Target: the Asp23/Gls24 family envelope stress response protein from Streptomonospora, possibly a single domain of it.

Target sequence: MTADDEAGPRPPADDAAAEARRIAERVRGVPGVVRLSAGPFGTVATPGPGGRVDGVAVRGSGVEVGVVVLLGRPIPDVADEVRETVLAAVGGGGGREVHVSVEDLAEEGSGVAT

Starting minibinder: QPGFRLYYDTNSGRFVIRPVPGPESEEAARELREEAEDMLAQLNEMEDFREQARMFRKLRRQLRRLRRRLARR

Co-folded model of the target and the binder:
């Protein structure tokens, strides 16, 4: 009875995209994050059914997240909050590494919407 | 195509420049060091984030110029 369906083996590709979407939603809520970013070459992304998830790469070794940060607080502080948010979303049980990259900086009143 | 990615990396705690993934030349890495390394070092020593933002944008322009030169070769 202890061999129930728990999260154990590495998930299939569509489960990776679902995880990436969940992470992206949580990261959008971090104060100072303007948007997620796949980087200038699109490398921070997770492919999946229904399209790519830009700004979150769920890989076997861990998770990478790219963001655009609003100026107003020290960049390391916003980036560390994003990292903590991602760590909480993935759970502590996998030994997976979390990397956050700040790909761009934005200013208030720059007119950036999406 | 040649290019460079400038970003802040939480793993190293520093702003970093990485060449585009894929076949890269020693020449691209050398030119990066010659043109951008002082500005990157300055960026990583700054504590004022308005000055950081100015230096970040300046360094991005420099990297864009370098990318154009390498693409013409």
């Amino acid at each position: 009875m202890t061999a129930d369906d728990e999260a154990g083996p590495r998930p299939p590709a569509d489960d990776a995209a679902a995880e990436a979407r969940r992470i992206a939603e949580r990261v959008r809520g971090v104060p100072g994050v303007v948007r997620l970013s796949a980087g200038p070459f699109g490398t921070v992304a997770t492919p999946g059914p229904g399209g790519r998830v830009d700004g979150v790469a769920v890989r076997g070794s861990g998770v990478e997240v790219g963001v655009v940060v609003l100026l107003g607080r020290p960049i390391p502080d916003v980036a560390d909050e994003v990292r903590e948010t991602v760590l909480a979303a993935v759970g502590g049980g996998g030994g997976r590494e979390v990397h956050v990259s700040v790909e761009d900086l934005a200013e208030e009143g720059s007119g950036v919407a999406t | 195509q040649p290019g460079f990615r400038l970003y802040y990396d939480t793993n190293s705690g520093r702003f970093v420049i990485r060449p585009v993934p894929g076949p890269e030349s020693e020449e691209a890495a050398r030119e990066l060091r010659e043109e951008a390394e002082d500005m990157l070092a300055q960026l990583n020593e700054m504590e004022d984030f308005r000055e950081q933002a100015r230096m970040f944008r300046k360094l991005r322009r420099q990297l864009r110029r370098l990318r154009r030169r390498l693409a013409r070769r």

All structures and changes in binding described here were predicted by computation, and none was measured.

## Mutant 1: Y7N

Y7N, placed in the starting design, shifted predicted binding unfavorably. Y7, on the binder's first strand, had rested against target S101 and E103, whereas the mutant could not be placed reliably on the target. The small amide probably covered that stretch of target strand less well than a ring. The starting design remained the baseline.

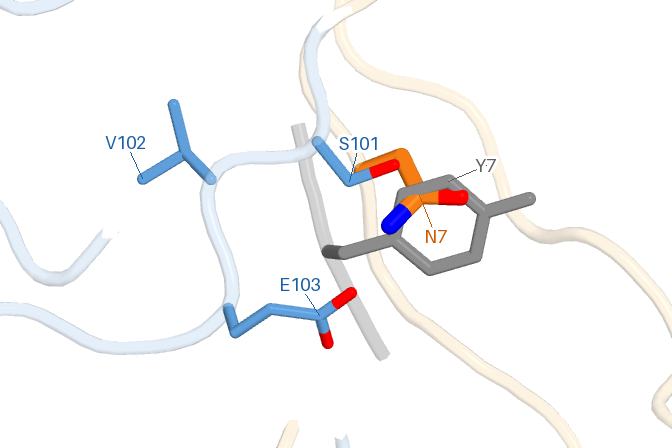
Y7N, with the old side chain in gray, the new one in orange, and target S101, V102 and E103 in blue. In every panel, a dashed line is a polar contact in that particular model; some don't hold up in repeat predictions, and the text doesn't count them.

## Mutant 2: T10N

Per the model, binding after T10N moved sharply upward from the baseline. This loop position kept its packing against target A79 and V100 and its backbone pairing with V100. Threonine's additional hydrogen bond to the V100 backbone gave way to one with target D80, while binder F15 eased away from target I75. The gain plausibly came from the longer amide reaching the carboxylate. T10N was carried forward.

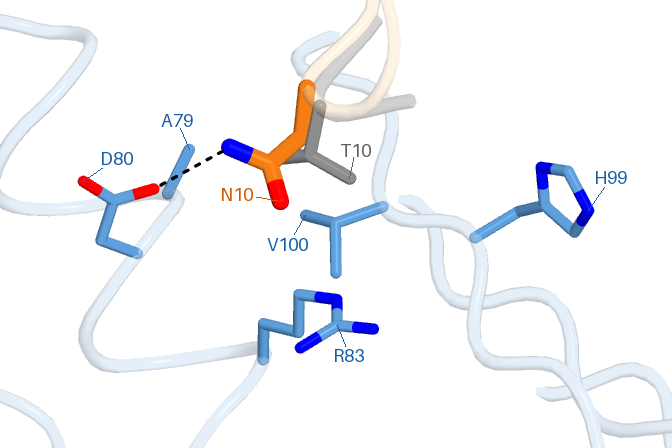
T10N beside target A79, D80, R83, H99 and V100.

## Mutant 3: Y7N+N10L+R57W+R60H

Predicted affinity following Y7N+N10L+R57W+R60H turned out much lower, and no dependable binding mode emerged. Besides repeating Y7N, the set removed the amide bonded to target D80. It also replaced the second-helix arginines that had engaged the target's L105 backbone and D104 carboxylate. The individual costs could not be separated, and the baseline stood.

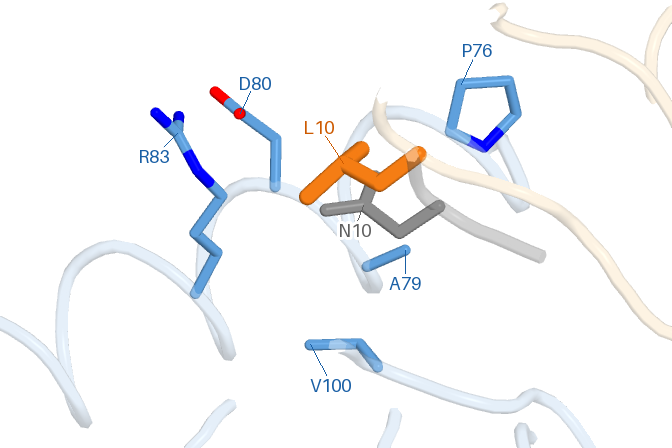
N10L beside target A79, D80 and V100.

## Mutant 4: G3A+L6A+Y8L+R67G

G3A+L6A+Y8L+R67G, modelled against the target, showed a large loss in affinity and was dropped. Binder G3, L6 and R67 had only grazed the target, but Y8 had lain against target I75, P76, A79 and V102. Leucine may have underfilled that hydrophobic patch, although the accompanying mutations and an uncertain complex left this unproven.

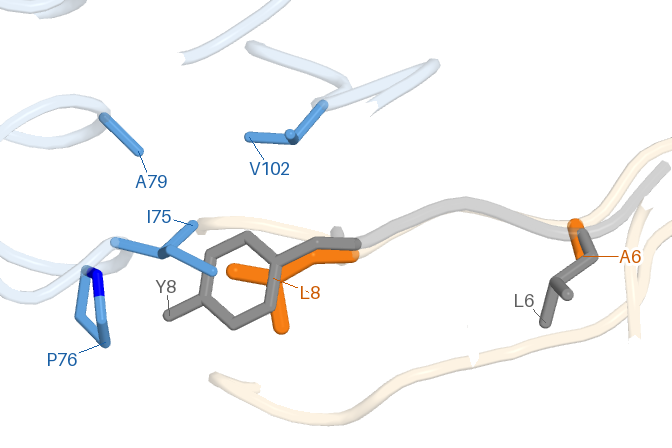
Y8L and L6A with target I75, P76, A79 and V102.

## Mutant 5: Y8F+D9M+F15V+R60Y

Placing Y8F+D9M+F15V+R60Y in the baseline shifted computed binding strongly for the worse. The set kept a ring at binder position 8 but removed its hydroxyl, gave up the R60 salt bridge to target D104, and altered the marginal strand residues D9 and F15. No trustworthy complex was available to show which mattered, and none was kept.

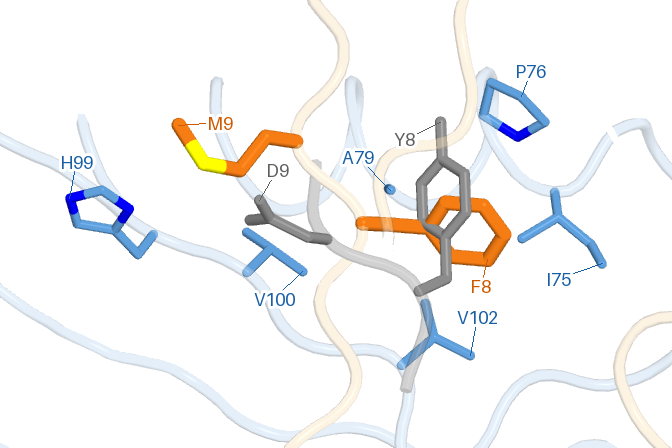
Y8F and D9M with target I75, P76, H99, V100 and V102.

## Mutant 6: F56I

Modelled binding after F56I fell far below the baseline. F56, on the binder's second helix, had leaned on target D104 and L105, and the mutant found no convincing placement. The shorter, branched isoleucine probably could not reproduce the ring's broad contact. F56 stayed.

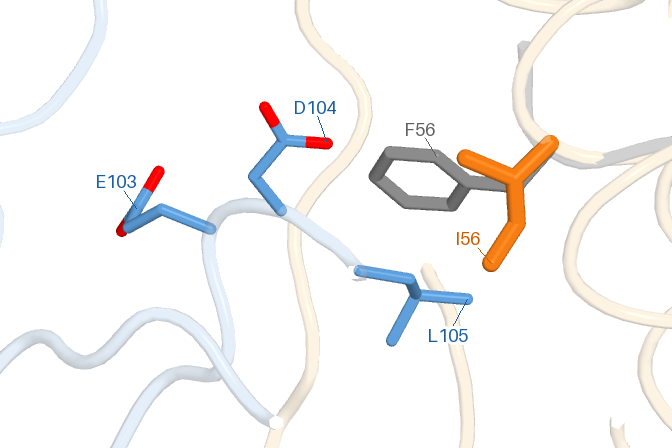
F56I laid onto the earlier design's pose, near target E103, D104 and L105.

## Mutant 7: Y7R+N10M+R50K+R60N

Expected affinity following Y7R+N10M+R50K+R60N came out much lower, leaving the baseline in place. R50K was a conservative change at the fringe. The others removed the ring over target S101 and E103, the amide bonded to D80 and the charge paired with D104. Any of these could have contributed, as the mutant's position on the target was unresolved.

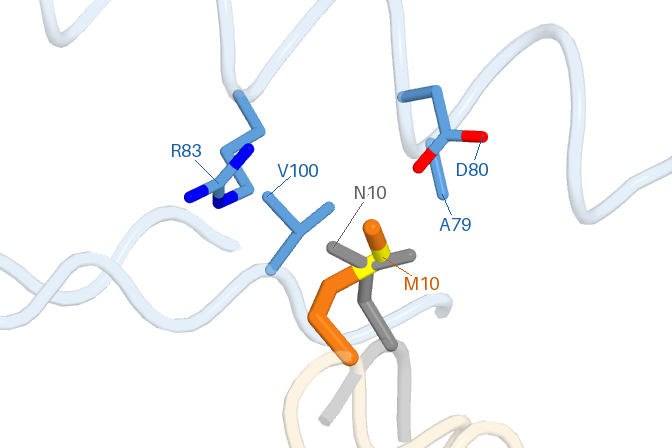
N10M beside target A79, D80, R83 and V100.

## Mutant 8: G3K+Y7F+F49E+R60Q

G3K+Y7F+F49E+R60Q, evaluated against the target, gave a predicted gain in affinity. Binder K3 reached from its loop onto target F41, which glycine had scarcely met. F7 kept the contacts with target S101 and E103, suggesting that the hydroxyl was dispensable.

On the second helix, F49 had covered the target's L71 to P74 loop. E49 instead hydrogen-bonded to the backbone of target G72 and I75, a natural role for a carboxylate near backbone NH groups. Q60 gave up the salt bridge to target D104, and binder R57 took it over. Binder R5 gained contact with target F41 but lost its hydrogen bond to S101. No single mutation could be credited, and all four entered the baseline.

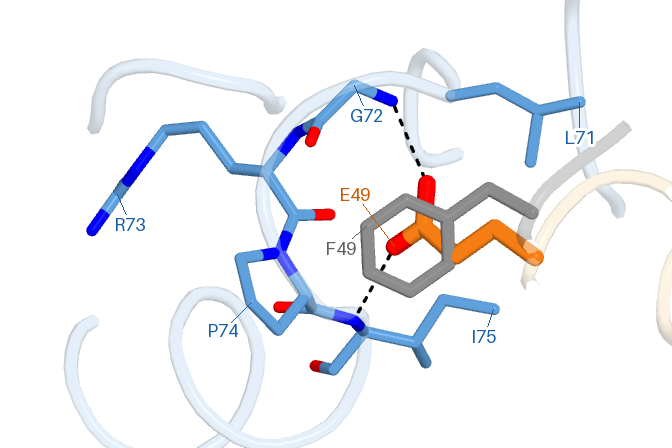
F49E against target L71, G72, R73, P74 and I75.

## Mutant 9: R67L

R67L, placed in the new baseline, shifted predicted binding unfavorably. R67, late in the binder's second helix, by now lay against target F41, whereas leucine made no lasting contact. Arginine's length was probably needed to reach the ring, and it was retained.

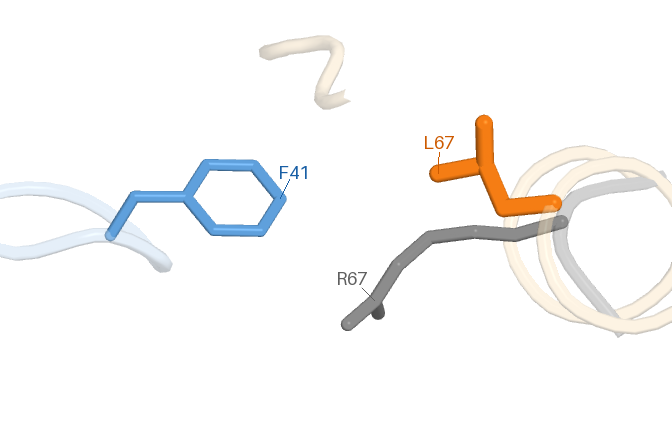
R67L with target F41.

## Mutant 10: R57L

Per the model, binding after R57L moved downward. Leucine touched target L105 but lost arginine's salt bridge to D104 and hydrogen bond to the L105 backbone. Binder E49 also lost its hydrogen bonds, and A53 left target L71. New packing by binder F15 and E49, on target I75 and P74 respectively, apparently did not compensate. R57 stayed.

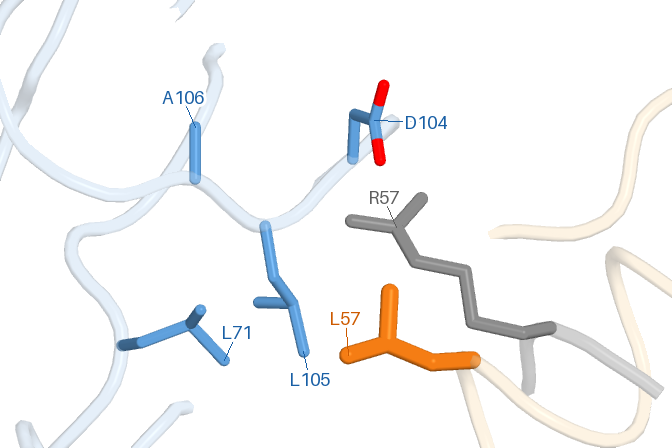
R57L near target L71, D104, L105 and A106.

## Mutant 11: F4V

Computed affinity following F4V turned out essentially unchanged. Either side chain at this first-strand position only brushed target F41, which probably explained the tolerance. Binder E49 added packing against target I75 without evident benefit. The mutation was not adopted.

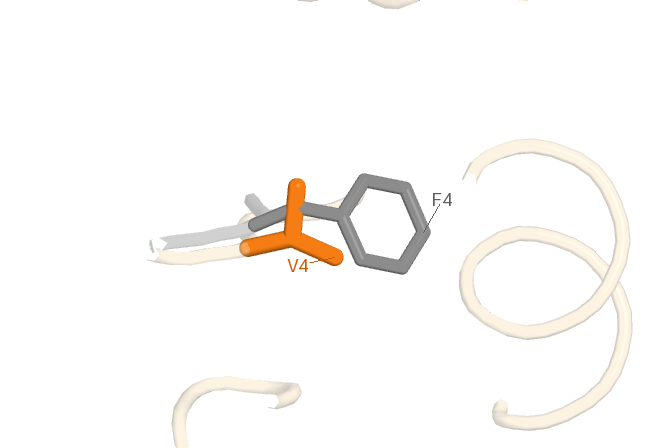
F4V, with no target residue close enough to be drawn.

## Mutant 12: F4Y+N10K+N11H+R57M

F4Y+N10K+N11H+R57M, modelled against the target, showed a steep loss in affinity and was discarded. Binder N10 and N11 had hydrogen-bonded to target D80 and H99 respectively, and R57 had held target D104 and L105. Replacing these polar anchors together was a plausible cause, but the complex was too uncertain to show the new contacts.

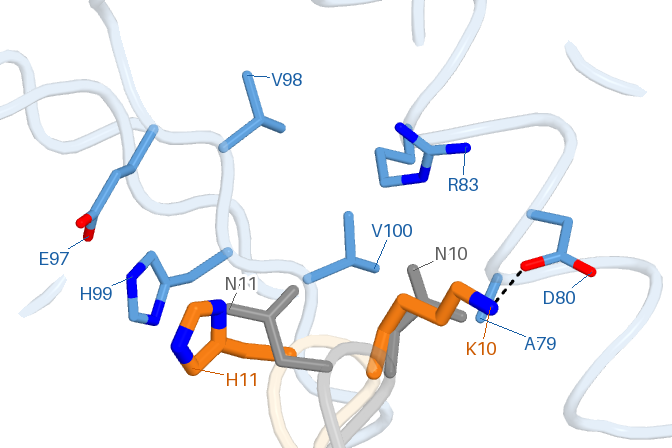
N10K and N11H near target D80, R83, H99 and V100.

## Mutant 13: F7T+N10H+E35A+R67L

F7T+N10H+E35A+R67L shifted predicted binding very unfavorably from the baseline. Binder T7 still met target E103 and bonded to the V102 backbone, but left S101. H10 reached target R83 while losing the D80 hydrogen bond and the backbone pairing with V100. L67 and R5 both lost target F41, and the links from E49 to target I75 and from R57 to target D104 disappeared. Position 35, on the first helix, remained outside the interface. The cost may have been cumulative, and the set was dropped.

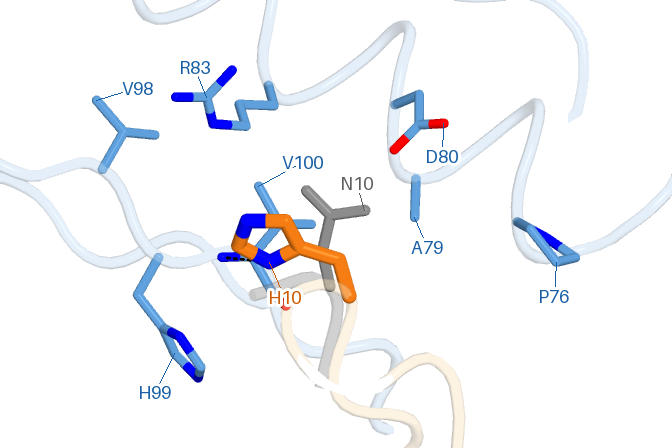
N10H among target A79, D80, R83 and V100.

## Mutant 14: E49Q

Modelled binding after E49Q moved neither clearly up nor down. Q49 rested against target L71 and G72 and hydrogen-bonded to the backbone of G72 and R73, rather than G72 and I75. Binder R57 switched its salt bridge from target D104 to E107. A negative charge therefore seemed unnecessary at position 49, though the baseline kept E49.

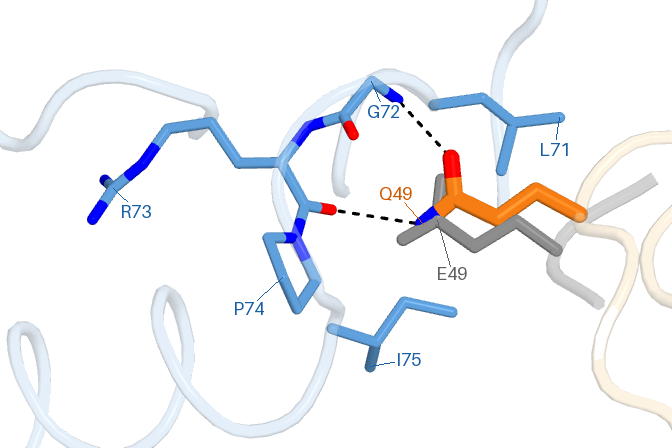
E49Q against target L71, G72, R73, P74 and I75.

## Mutant 15: R5I+E49G+A53S+Q60N

Predicted affinity following R5I+E49G+A53S+Q60N turned out lower. Binder I5 stayed against target P40 and F41 but lost the salt bridge to E103, and G49 hardly reached the target loop. S53 added a hydrogen bond to the target's G72 backbone, while position 60 remained marginal. Elsewhere, binder K3, F7 and N11 lost contacts as D9 and F15 gained some. The missing polar links at positions 5 and 49 may have outweighed the additions. The baseline stood.

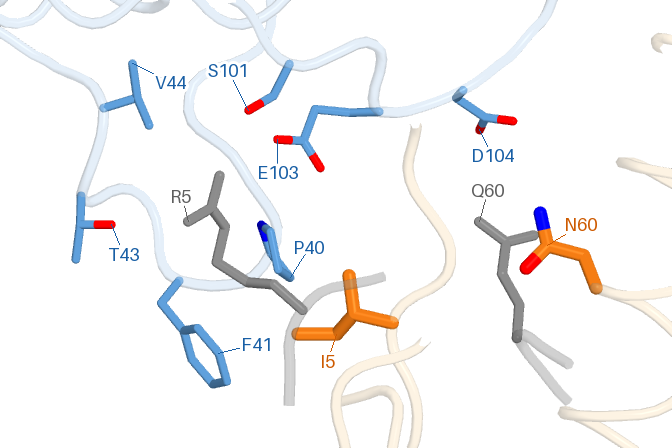
R5I and Q60N with target P40, F41, E103 and D104.

## Mutant 16: R57S

R57S, evaluated against the target, gave a predicted loss in affinity and was not kept. Serine made no persistent contact where arginine had engaged target D104 and the L105 backbone. Together with R57L, this suggested that the position needed a long, positively charged side chain.

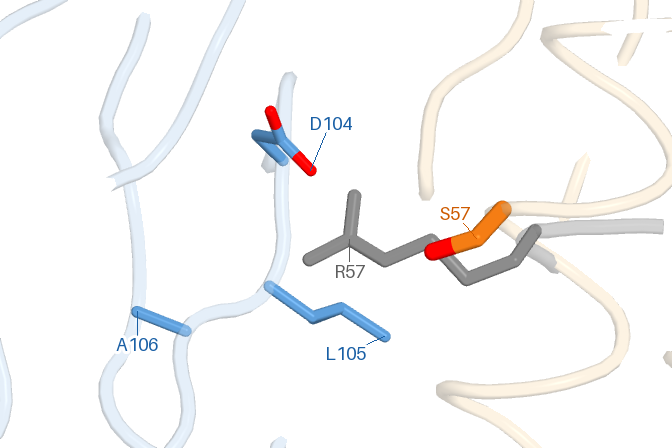
R57S near target D104, L105 and A106.

## Final design

The best design was mutant 8, carrying G3K+Y7F+T10N+F49E+R60Q relative to the start. It was predicted to bind far better than the starting design, with a confidently modelled interface.

Final sequence: QPKFRLFYDNNSGRFVIRPVPGPESEEAARELREEAEDMLAQLNEMEDEREQARMFRKLQRQLRRLRRRLARR

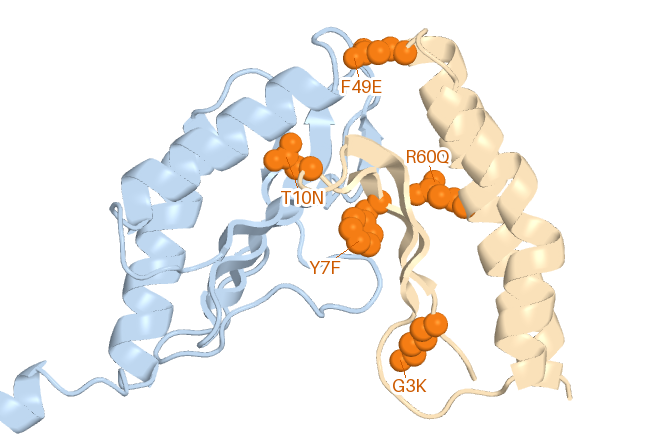
The final complex, with the target in pale blue, the binder in pale orange, and side chains that differ from the start as orange spheres.

## What the target wants

The predictions favored a binder whose backbone paired with target V100 and V102. Along that segment they preferred an aromatic ring at position 7 over target S101 and E103, and asparagine at position 10 within reach of target D80. Y8 covered the hydrophobic patch around target I75, R5 paired with target E103, and N11 bonded to target H99, although none of these was tested alone.

On the second helix, they favored phenylalanine at 56 and arginine at 57 against target D104 and L105, and a long arginine at 67 reaching target F41. Glutamate or glutamine served at 49, bonding to the target's backbone around G72.

Smaller side chains at binder positions 7, 56, 57 and 67 were the clearest changes to avoid, and every combination that replaced N10 or Y8 was predicted to bind much more weakly.